# Reading a nanobody interface with Halolamina dUTPase

The target is deoxyuridine 5'-triphosphate nucleotidohydrolase from Halolamina.

Target sequence: MFRSGAEVAAAVDGADDDVVQPNGVDLTLDAVFEQTSPGYVGRDGKSVGERSEIAPHGDDPPIYRLEPGDYVVRYGERLAVPEDSVGFVLPRSTLLRNTCSLDTAVWDAGYEGRGEGLLQVGRAIEIEQGARIGQFVLADAEHEGTYDGEYQGEN

Starting nanobody, numbered sequentially rather than by an antibody scheme: QVQLVESGGGLAKPGGSLRLSCVATGTIVSENIVGWYRQAPGKDRELVAEIFSLGRIKYADSVKGRFTISRDDAKNAVYLQMSDLKSEDTAVYYCNIDVLQEDSDEGQYRTYWGQGTRVTVSS

Modelled complex:
Amino acid sequence: MFRSGAEVAAAVDGADDDVVQPNGVDLTLDAVFEQTSPGYVGRDGKSVGERSEIAPHGDDPPIYRLEPGDYVVRYGERLAVPEDSVGFVLPRSTLLRNTCSLDTAVWDAGYEGRGEGLLQVGRAIEIEQGARIGQFVLADAEHEGTYDGEYQGEN
Amino acid sequence: QVQLVESGGGLAKPGGSLRLSCVATGTIVSENIVGWYRQAPGKDRELVAEIFSLGRIKYADSVKGRFTISRDDAKNAVYLQMSDLKSEDTAVYYCNIDVLQEDSDEGQYRTYWGQGTRVTVSS
């Protein structure tokens, strides 16, 4: 069962009423990165390639002018996935209708922090910093543990 | 190990000023997102100000024009200069830093928090 927008809003730091949807909360574009060296994914180890932050144009508001390509984006919001849920970020339909996609990994129960996604740009686009690009949703989940990365209970 | 040590809180009168300081060890302030949050009694924590590695600064609307965030790369420190203080600025102020977790499966940030410094604004 997907959570209500009000329940999802409780999991997002400082969510205003205007970003709350029936079953989710809109997330904003904070930063854009491009990968500048290869990564590695092995059976027992991994590394993410080096990356460079792309500077936006202007400052009222700052705007990203993105050519077709693949980018890592950072969302502007801190998220807290409840212990009984898993999280997903899905693209806002405006991105899809402008031939962009926004991909996510599963956000495990108990995760708290900022997150990143993959933005694939099919045709050149301008996106303001702070524009809503995705929707965060929570689904009920049965699981045997919580987030087990570098996670600490220092909330 | 990342540690954040805050100082500079205390009692102020309306219209007064305070300067908060946060010194980081175990990470580099200029390479990460650093900021100040606050939590008043009975309320959720809220963003006050952030500074990013490229020097971009973000303020909450409620403090814009009154508060200034800055950093000193040589001292590995972040500051919050608070001016024109109001009673609604009364809160515990927390320094934080978001550090990208390169080895995490999720490739996400971990937030480290200081212990907080109390600011009280009253006549």
């Amino acid at each position: 069962m997907f959570r209500s927008g009000a329940e999802v809003a409780a999991a997002v730091d400082g969510a205003d009423d205007d970003v709350v949807q029936p079953n989710g909360v809109d997330l904003t574009l904070d930063a854009v990165f491009e990968q500048t060296s290869p990564g590695y994914v092995g059976r027992d180890g991994k590394s993410v390639g080096e990356r460079s932050e792309i500077a936006p144009h202007g400052d009222d508001p700052p705007i990203y002018r993105l050519e077709p390509g693949d980018y890592v984006v950072r969302y502007g919001e801190r998220l807290a996935v409840p212990e009984d849920s898993v999280g997903f970020v899905l693209p806002r339909s405006t991105l899809l209708r402008n031939t962009c996609s926004l991909d996510t990994a599963v956000w495990d129960a108990g995760y708290e922090g900022r997150g990143e996604g993959l933005l694939q740009v099919g045709r050149a686009i301008e996106i303001e910093q702070g524009a809503r690009i995705g929707q965060f949703v929570l689904a009920d989940a049965e699981h045997e543990g919580t987030y087990d990365g570098e996670y600490q209970g220092e909330n | 190990q990342v540690q954040l040590v805050e100082s500079g809180g205390g009692l102020a009168k309306p219209g007064g000023s305070l300067r908060l300081s946060c010194v980081a060890t175990g990470t580099i302030v200029s390479e990460n997102i650093v900021g100040w949050y606050r939590q008043a009694p009975g309320k959720d924590r809220e963003l006050v100000a952030e500074i990013f590695s490229l020097g971009r600064i973000k303020y909450a609307d409620s403090v814009k024009g009154r508060f200034t965030i800055s950093r000193d790369d040589a001292k590995n420190a972040v500051y919050l200069q608070m001016s024109d203080l109001k009673s609604e600025d009364t809160a515990v102020y927390y320094c934080n830093i978001d550090v990208l977790q390169e080895d995490s499966d999720e490739g996400q940030y971990r937030t480290y928090w200081g212990q907080g410094t109390r600011v009280t604004v009253s006549s």

Every complex described here is a computed model, and every outcome is predicted rather than measured.

## CDR3 and CDR1 against the target's arginines

The first variant makes the swap Y109V in CDR3. The binder's tyrosine hydrogen-bonds to target R51, R74 and E116 and rests against R74, R114 and E116. When Y109V is modeled, the complex is destabilized, and the starting design remains the running best. No reliable pose emerges, but valine has neither ring nor hydroxyl and probably cannot replace those contacts.

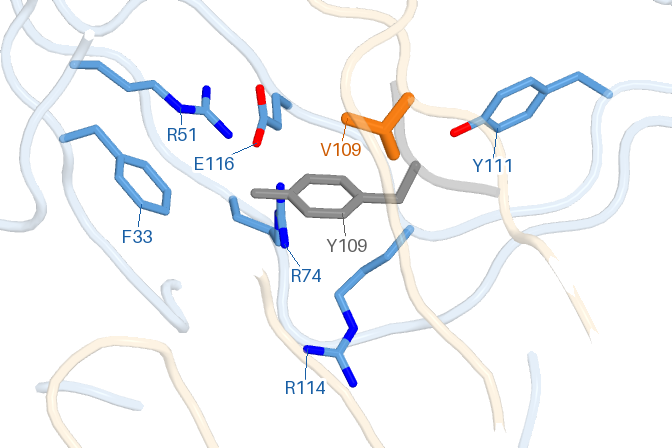
Y109V near target R51, R74, R114 and E116, with the old side chain gray, the new one orange and target residues blue. Dashes in these pictures mark polar contacts in a single prediction; some don't hold up in repeat predictions, and the text doesn't count them.

I33L+E102D changes a CDR1 isoleucine lying against target R74 and R114, and a CDR3 glutamate that grazes target V48. The predicted call is worse, so both swaps are dropped. The binder cannot be placed with confidence, and this pair alone cannot show which swap is responsible.

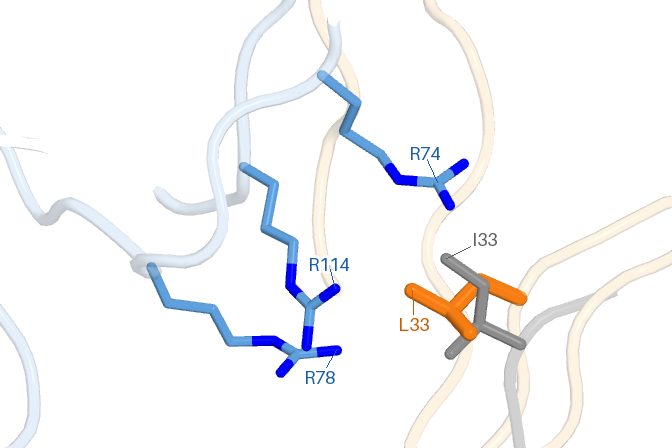
I33L beside target R74, R78 and R114.

D103T+Q108G alters two CDR3 residues: D103 brushes target K46, and Q108 leans on target Y111. Predicted affinity improves, making this the running best. T103 still only brushes K46, while G108 lightly touches target Y111, R114 and E116. The binder shifts, forming backbone hydrogen bonds from its G107 to target E116 and from its T111 to target E112, although its D105 stops packing against K46. Glycine may let the loop settle along the target's strand, but the pair does not isolate that effect.

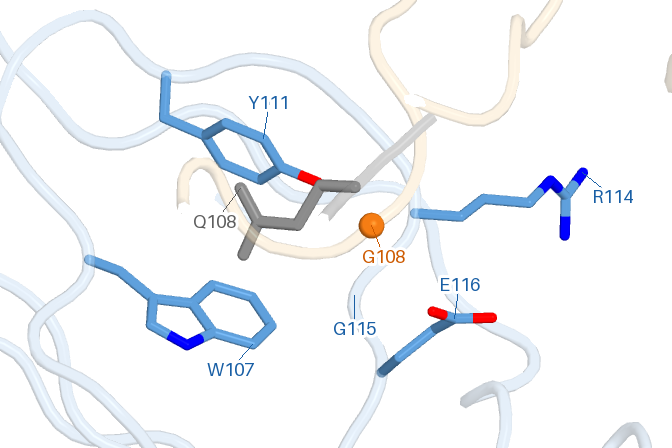
Q108G among target W107, Y111, R114, G115 and E116.

## CDR2 and the middle of CDR3

In R56V+L100F, the CDR2 arginine being replaced forms a salt bridge with target D30, while sitting near the like-charged target R74. The CDR3 leucine lies against target R51. The likely effect is that binding gets much weaker, and the running best stands. There is no trustworthy pose to inspect; the lost charge, the added bulk or both could be responsible.

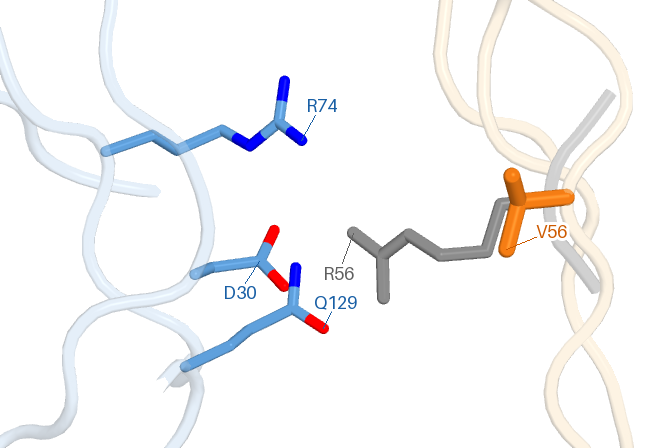
R56V, laid onto the earlier design's pose, near target D30, R74 and Q129.

G107P replaces a CDR3 glycine whose backbone hydrogen-bonds to target Y111 and E116. With this swap the modeled complex is stabilized, and it becomes the running best. Proline keeps the backbone bond to E116 and nestles against target W107 and Y111. Its ring offers those aromatics a nonpolar surface, and its restricted backbone may also hold the loop nearer its bound shape.

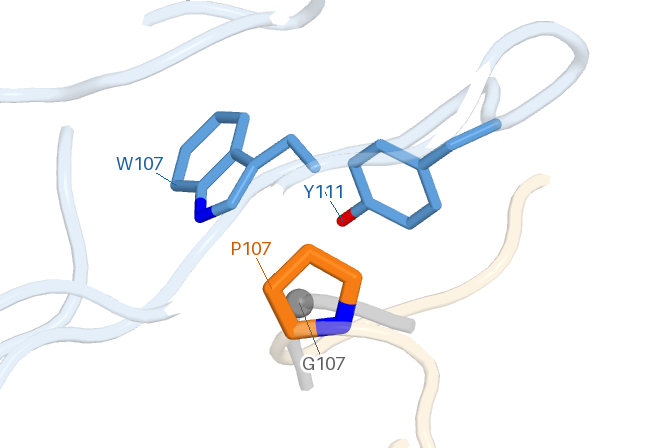
G107P beside target W107 and Y111.

R56L changes only the CDR2 arginine that pairs with target D30. The computed call is worse, so R56 stays. Leucine finds no lasting contact, and binder L54 loses its hold on target E53. New salt bridges appear, from binder K58 to target D30 and from binder R45 to target D13, but apparently do not compensate. The original bridge seems worth any repulsion from target R74.

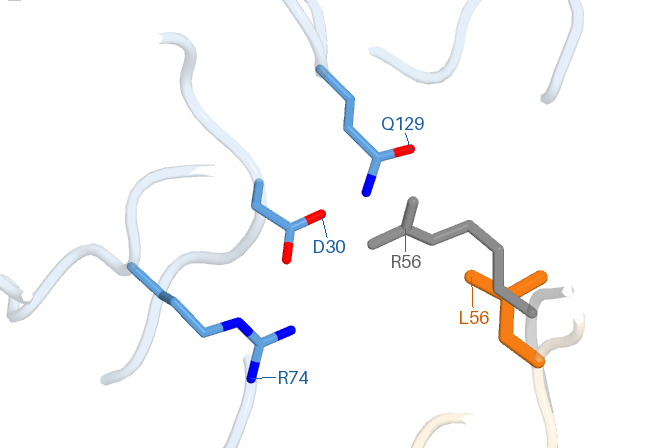
R56L near target D30, R74 and Q129.

## Around target R78 and K46

N96D puts a negative charge at the base of CDR3, where asparagine only skims target R78. Predicted affinity is compromised, and the swap is discarded. The aspartate does form a salt bridge with R78, so the contacts do not explain the loss. One possibility is that R78, already paired with binder D98, cannot repay the cost of stripping water from another carboxylate.

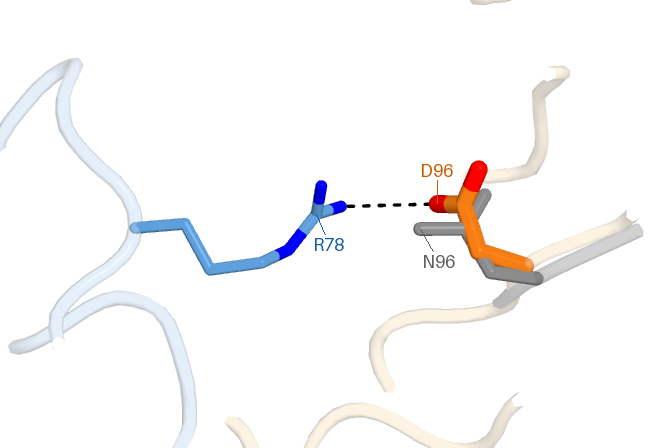
N96D next to target R78.

T103D restores the starting residue at a CDR3 position that lightly touches target K46 and S47. Binding is expected to get neither stronger nor weaker, and the running best keeps T103. Aspartate just brushes K46, and the backbone bond between binder E102 and target V48 disappears. This neutral reversal suggests that Q108G supplied the gain in D103T+Q108G.

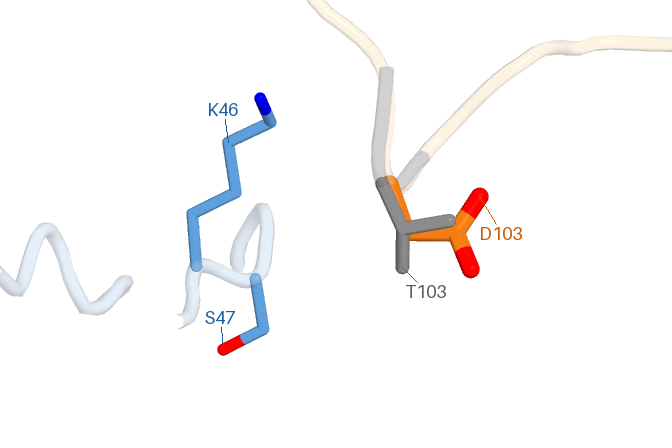
T103D near target K46 and S47.

S104Q lengthens the neighboring serine, which also makes only glancing contact with target K46. When it is modeled, the complex is less stable, so S104 remains. Glutamine engages K46 no more than serine does, and the contacts offer no explanation.

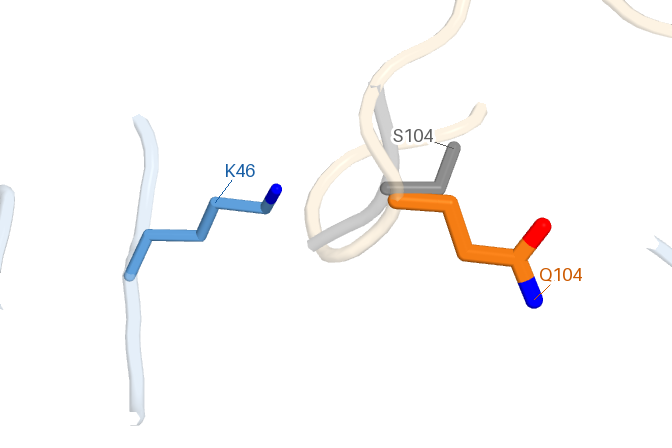
S104Q beside target K46.

I33Q puts an amide in place of the CDR1 hydrocarbon that rests on target R74 and R114. The predicted call is far worse, and I33 is retained. Glutamine hydrogen-bonds to target R78 and R114 and still lies against R114, but no longer against R74. Arginines have greasy stems and flat faces as well as charged tips, and nonpolar cover probably serves them better here than extra hydrogen bonds.

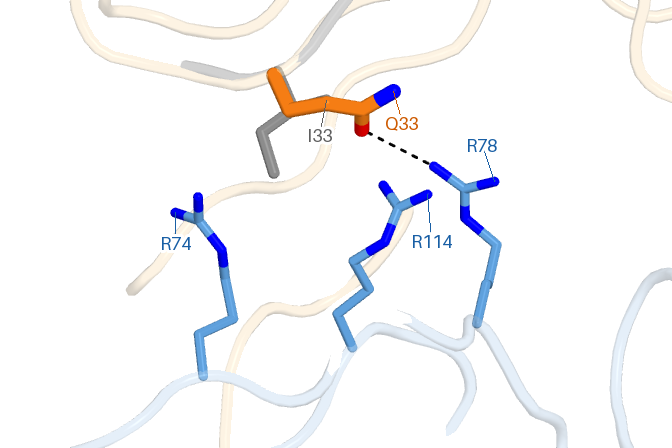
I33Q among target R74, R78 and R114.

D105Y replaces the CDR3 aspartate that forms a salt bridge with target K46. Predicted affinity is severely compromised, leaving the running best unchanged. Tyrosine makes no persistent contact with the target. The likely cost is a charge pair given up with no aromatic packing in return.

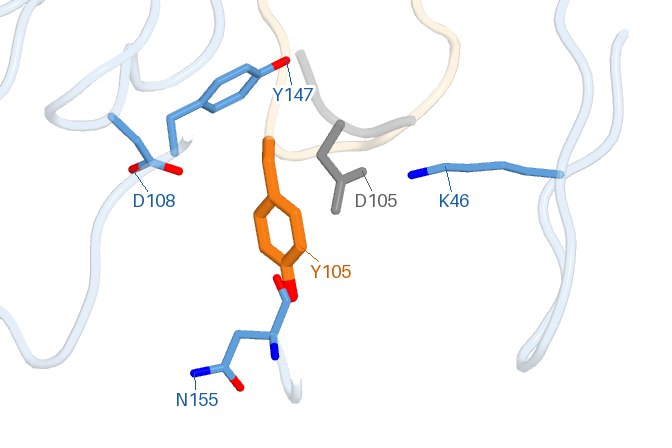
D105Y with target K46, D108, Y147 and N155.

## The loops facing target V48, R51 and R74

E102S shortens and neutralizes a CDR3 residue whose backbone hydrogen-bonds to that of target V48. The likely effect is that binding stays about the same, and the swap is not adopted. Serine keeps the same bond. Because the contact uses main-chain atoms, the glutamate's charge seems dispensable.

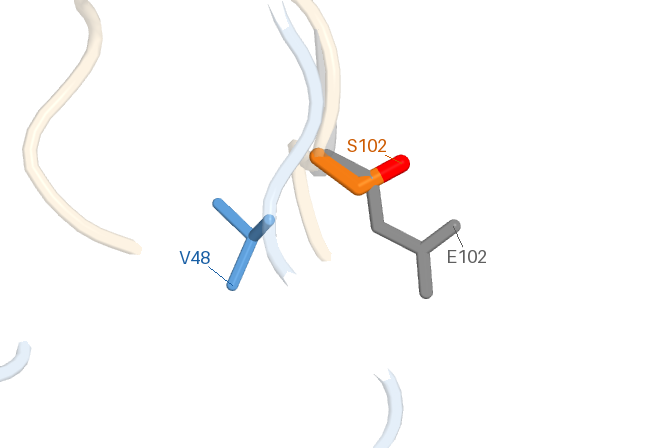
E102S beside target V48.

L100W enlarges the CDR3 leucine that sits against target R51. In the model the complex is destabilized, so L100 stays. Tryptophan still meets R51, but the binder shifts: its Y37 reaches target D13 and its F52 reaches target G76. Meanwhile, binder D105 loses its salt bridge to target K46, and binder E102 its bond to target V48. The large ring probably fits only by displacing more useful contacts.

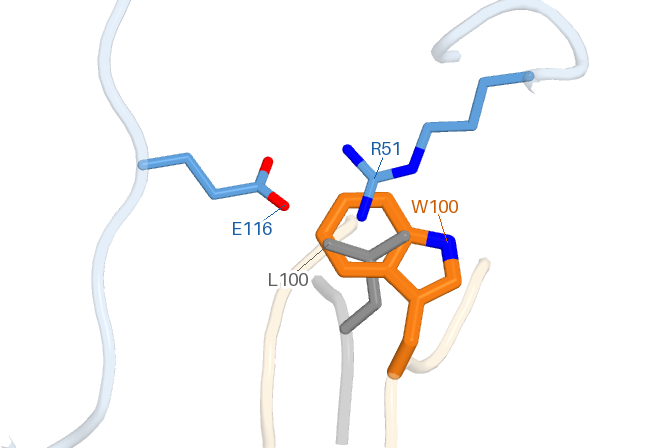
L100W near target R51 and E116.

I33L+T103E revisits the isoleucine against target R74 and R114 and the threonine skimming target K46 and S47. The computed call is no real difference, and neither swap is carried forward. L33 packs against R74 alone, and E103 grazes K46. In CDR2, binder S53 gains hydrogen bonds to target E53 and R74, and binder L54 meets target A55, perhaps offsetting the lost packing. Leucine is thus tolerated in this setting, which cautions against blaming it alone for the I33L+E102D result.

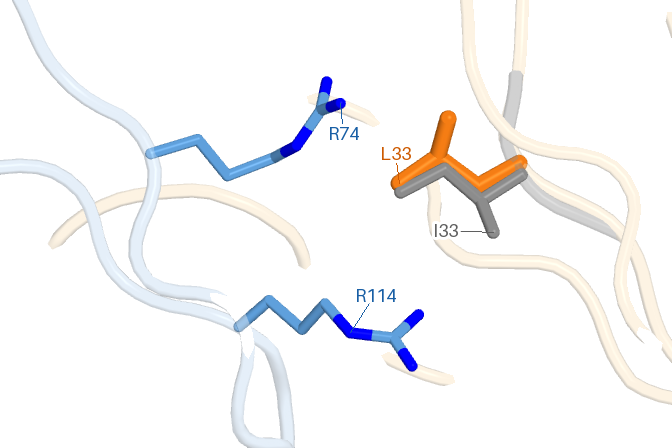
I33L beside target R74 and R114.

## Target E53 and the strand around G115

L54N swaps a CDR2 leucine resting against target E53 for a polar residue of similar size. Predicted affinity improves, and this variant becomes the running best. Asparagine hydrogen-bonds to E53. An amide can donate a hydrogen bond to a carboxylate, which plausibly makes it a better neighbor than a hydrocarbon.

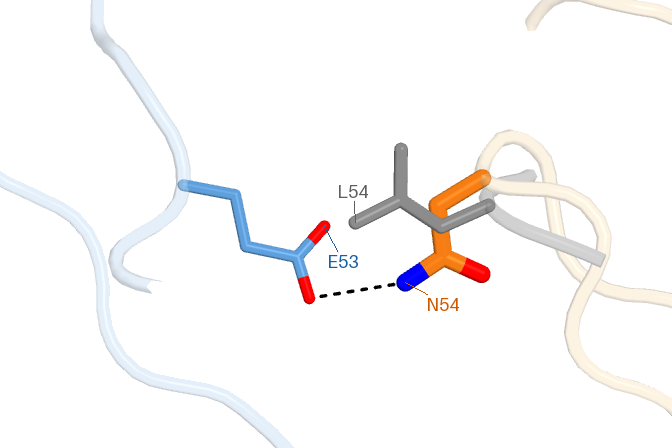
L54N next to target E53.

G108A adds a methyl group to the CDR3 glycine that lightly touches target Y111, R114, G115 and E116. The likely effect is that binding gets weaker, so G108 is kept. Alanine presses against G115 and E116, yet the added contact brings no benefit. Together with the earlier removal of glutamine, this suggests that the loop needs the close approach or backbone angles that glycine allows.

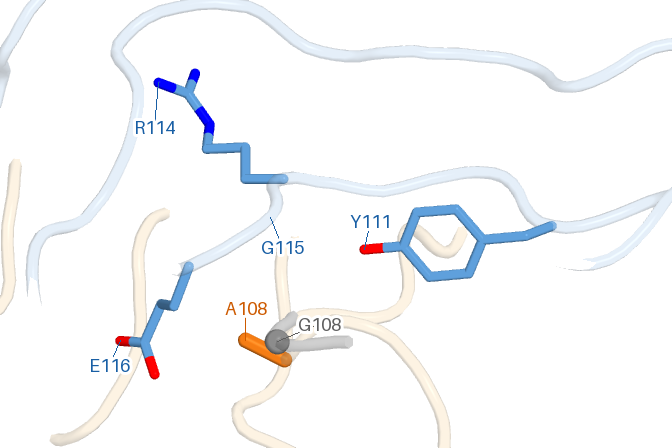
G108A among target Y111, R114, G115 and E116.

## The whole interface

The best design overall carries L54N+D103T+G107P+Q108G and is predicted to bind far better than the start, with a confidently modeled interface.

Final sequence: QVQLVESGGGLAKPGGSLRLSCVATGTIVSENIVGWYRQAPGKDRELVAEIFSNGRIKYADSVKGRFTISRDDAKNAVYLQMSDLKSEDTAVYYCNIDVLQETSDEPGYRTYWGQGTRVTVSS

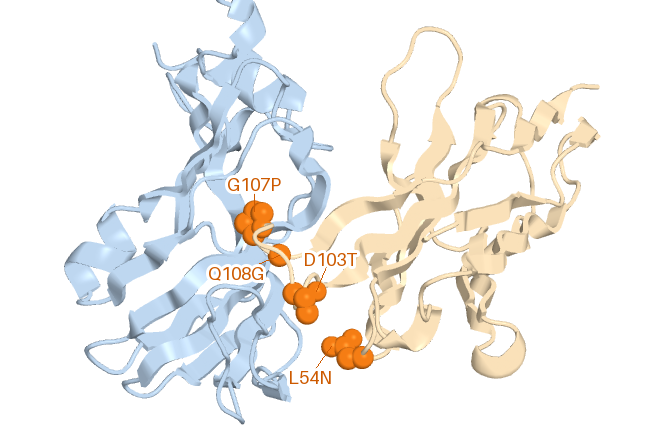
The final complex, with the target pale blue, the binder pale orange and side chains that differ from the start as orange spheres.

The predictions favor a CDR3 that runs closely along the target's strand, with binder P107, Y109 and T111 bonding backbone to backbone with target E116, R114 and E112, respectively. In that loop, they favor proline at 107 against the target's aromatics, glycine at 108, and tyrosine at 109 reaching target R51 and R74.

Around this core, the models prefer medium-sized nonpolar side chains at binder positions 33 and 100, a hydrogen-bonding amide at 54, and charge pairs from binder R56 to target D30 and binder D105 to target K46. Binder Y37, E50 and D98 also engage target R78 or R114, though no variant tests them. Binder positions 102 and 103 tolerate some change.

The predictions argue against an aromatic at binder position 100, glutamine at 33 or 104, an extra acid at 96, and even a methyl at 108. On this surface, a new hydrogen bond or salt bridge does not by itself mean stronger predicted binding.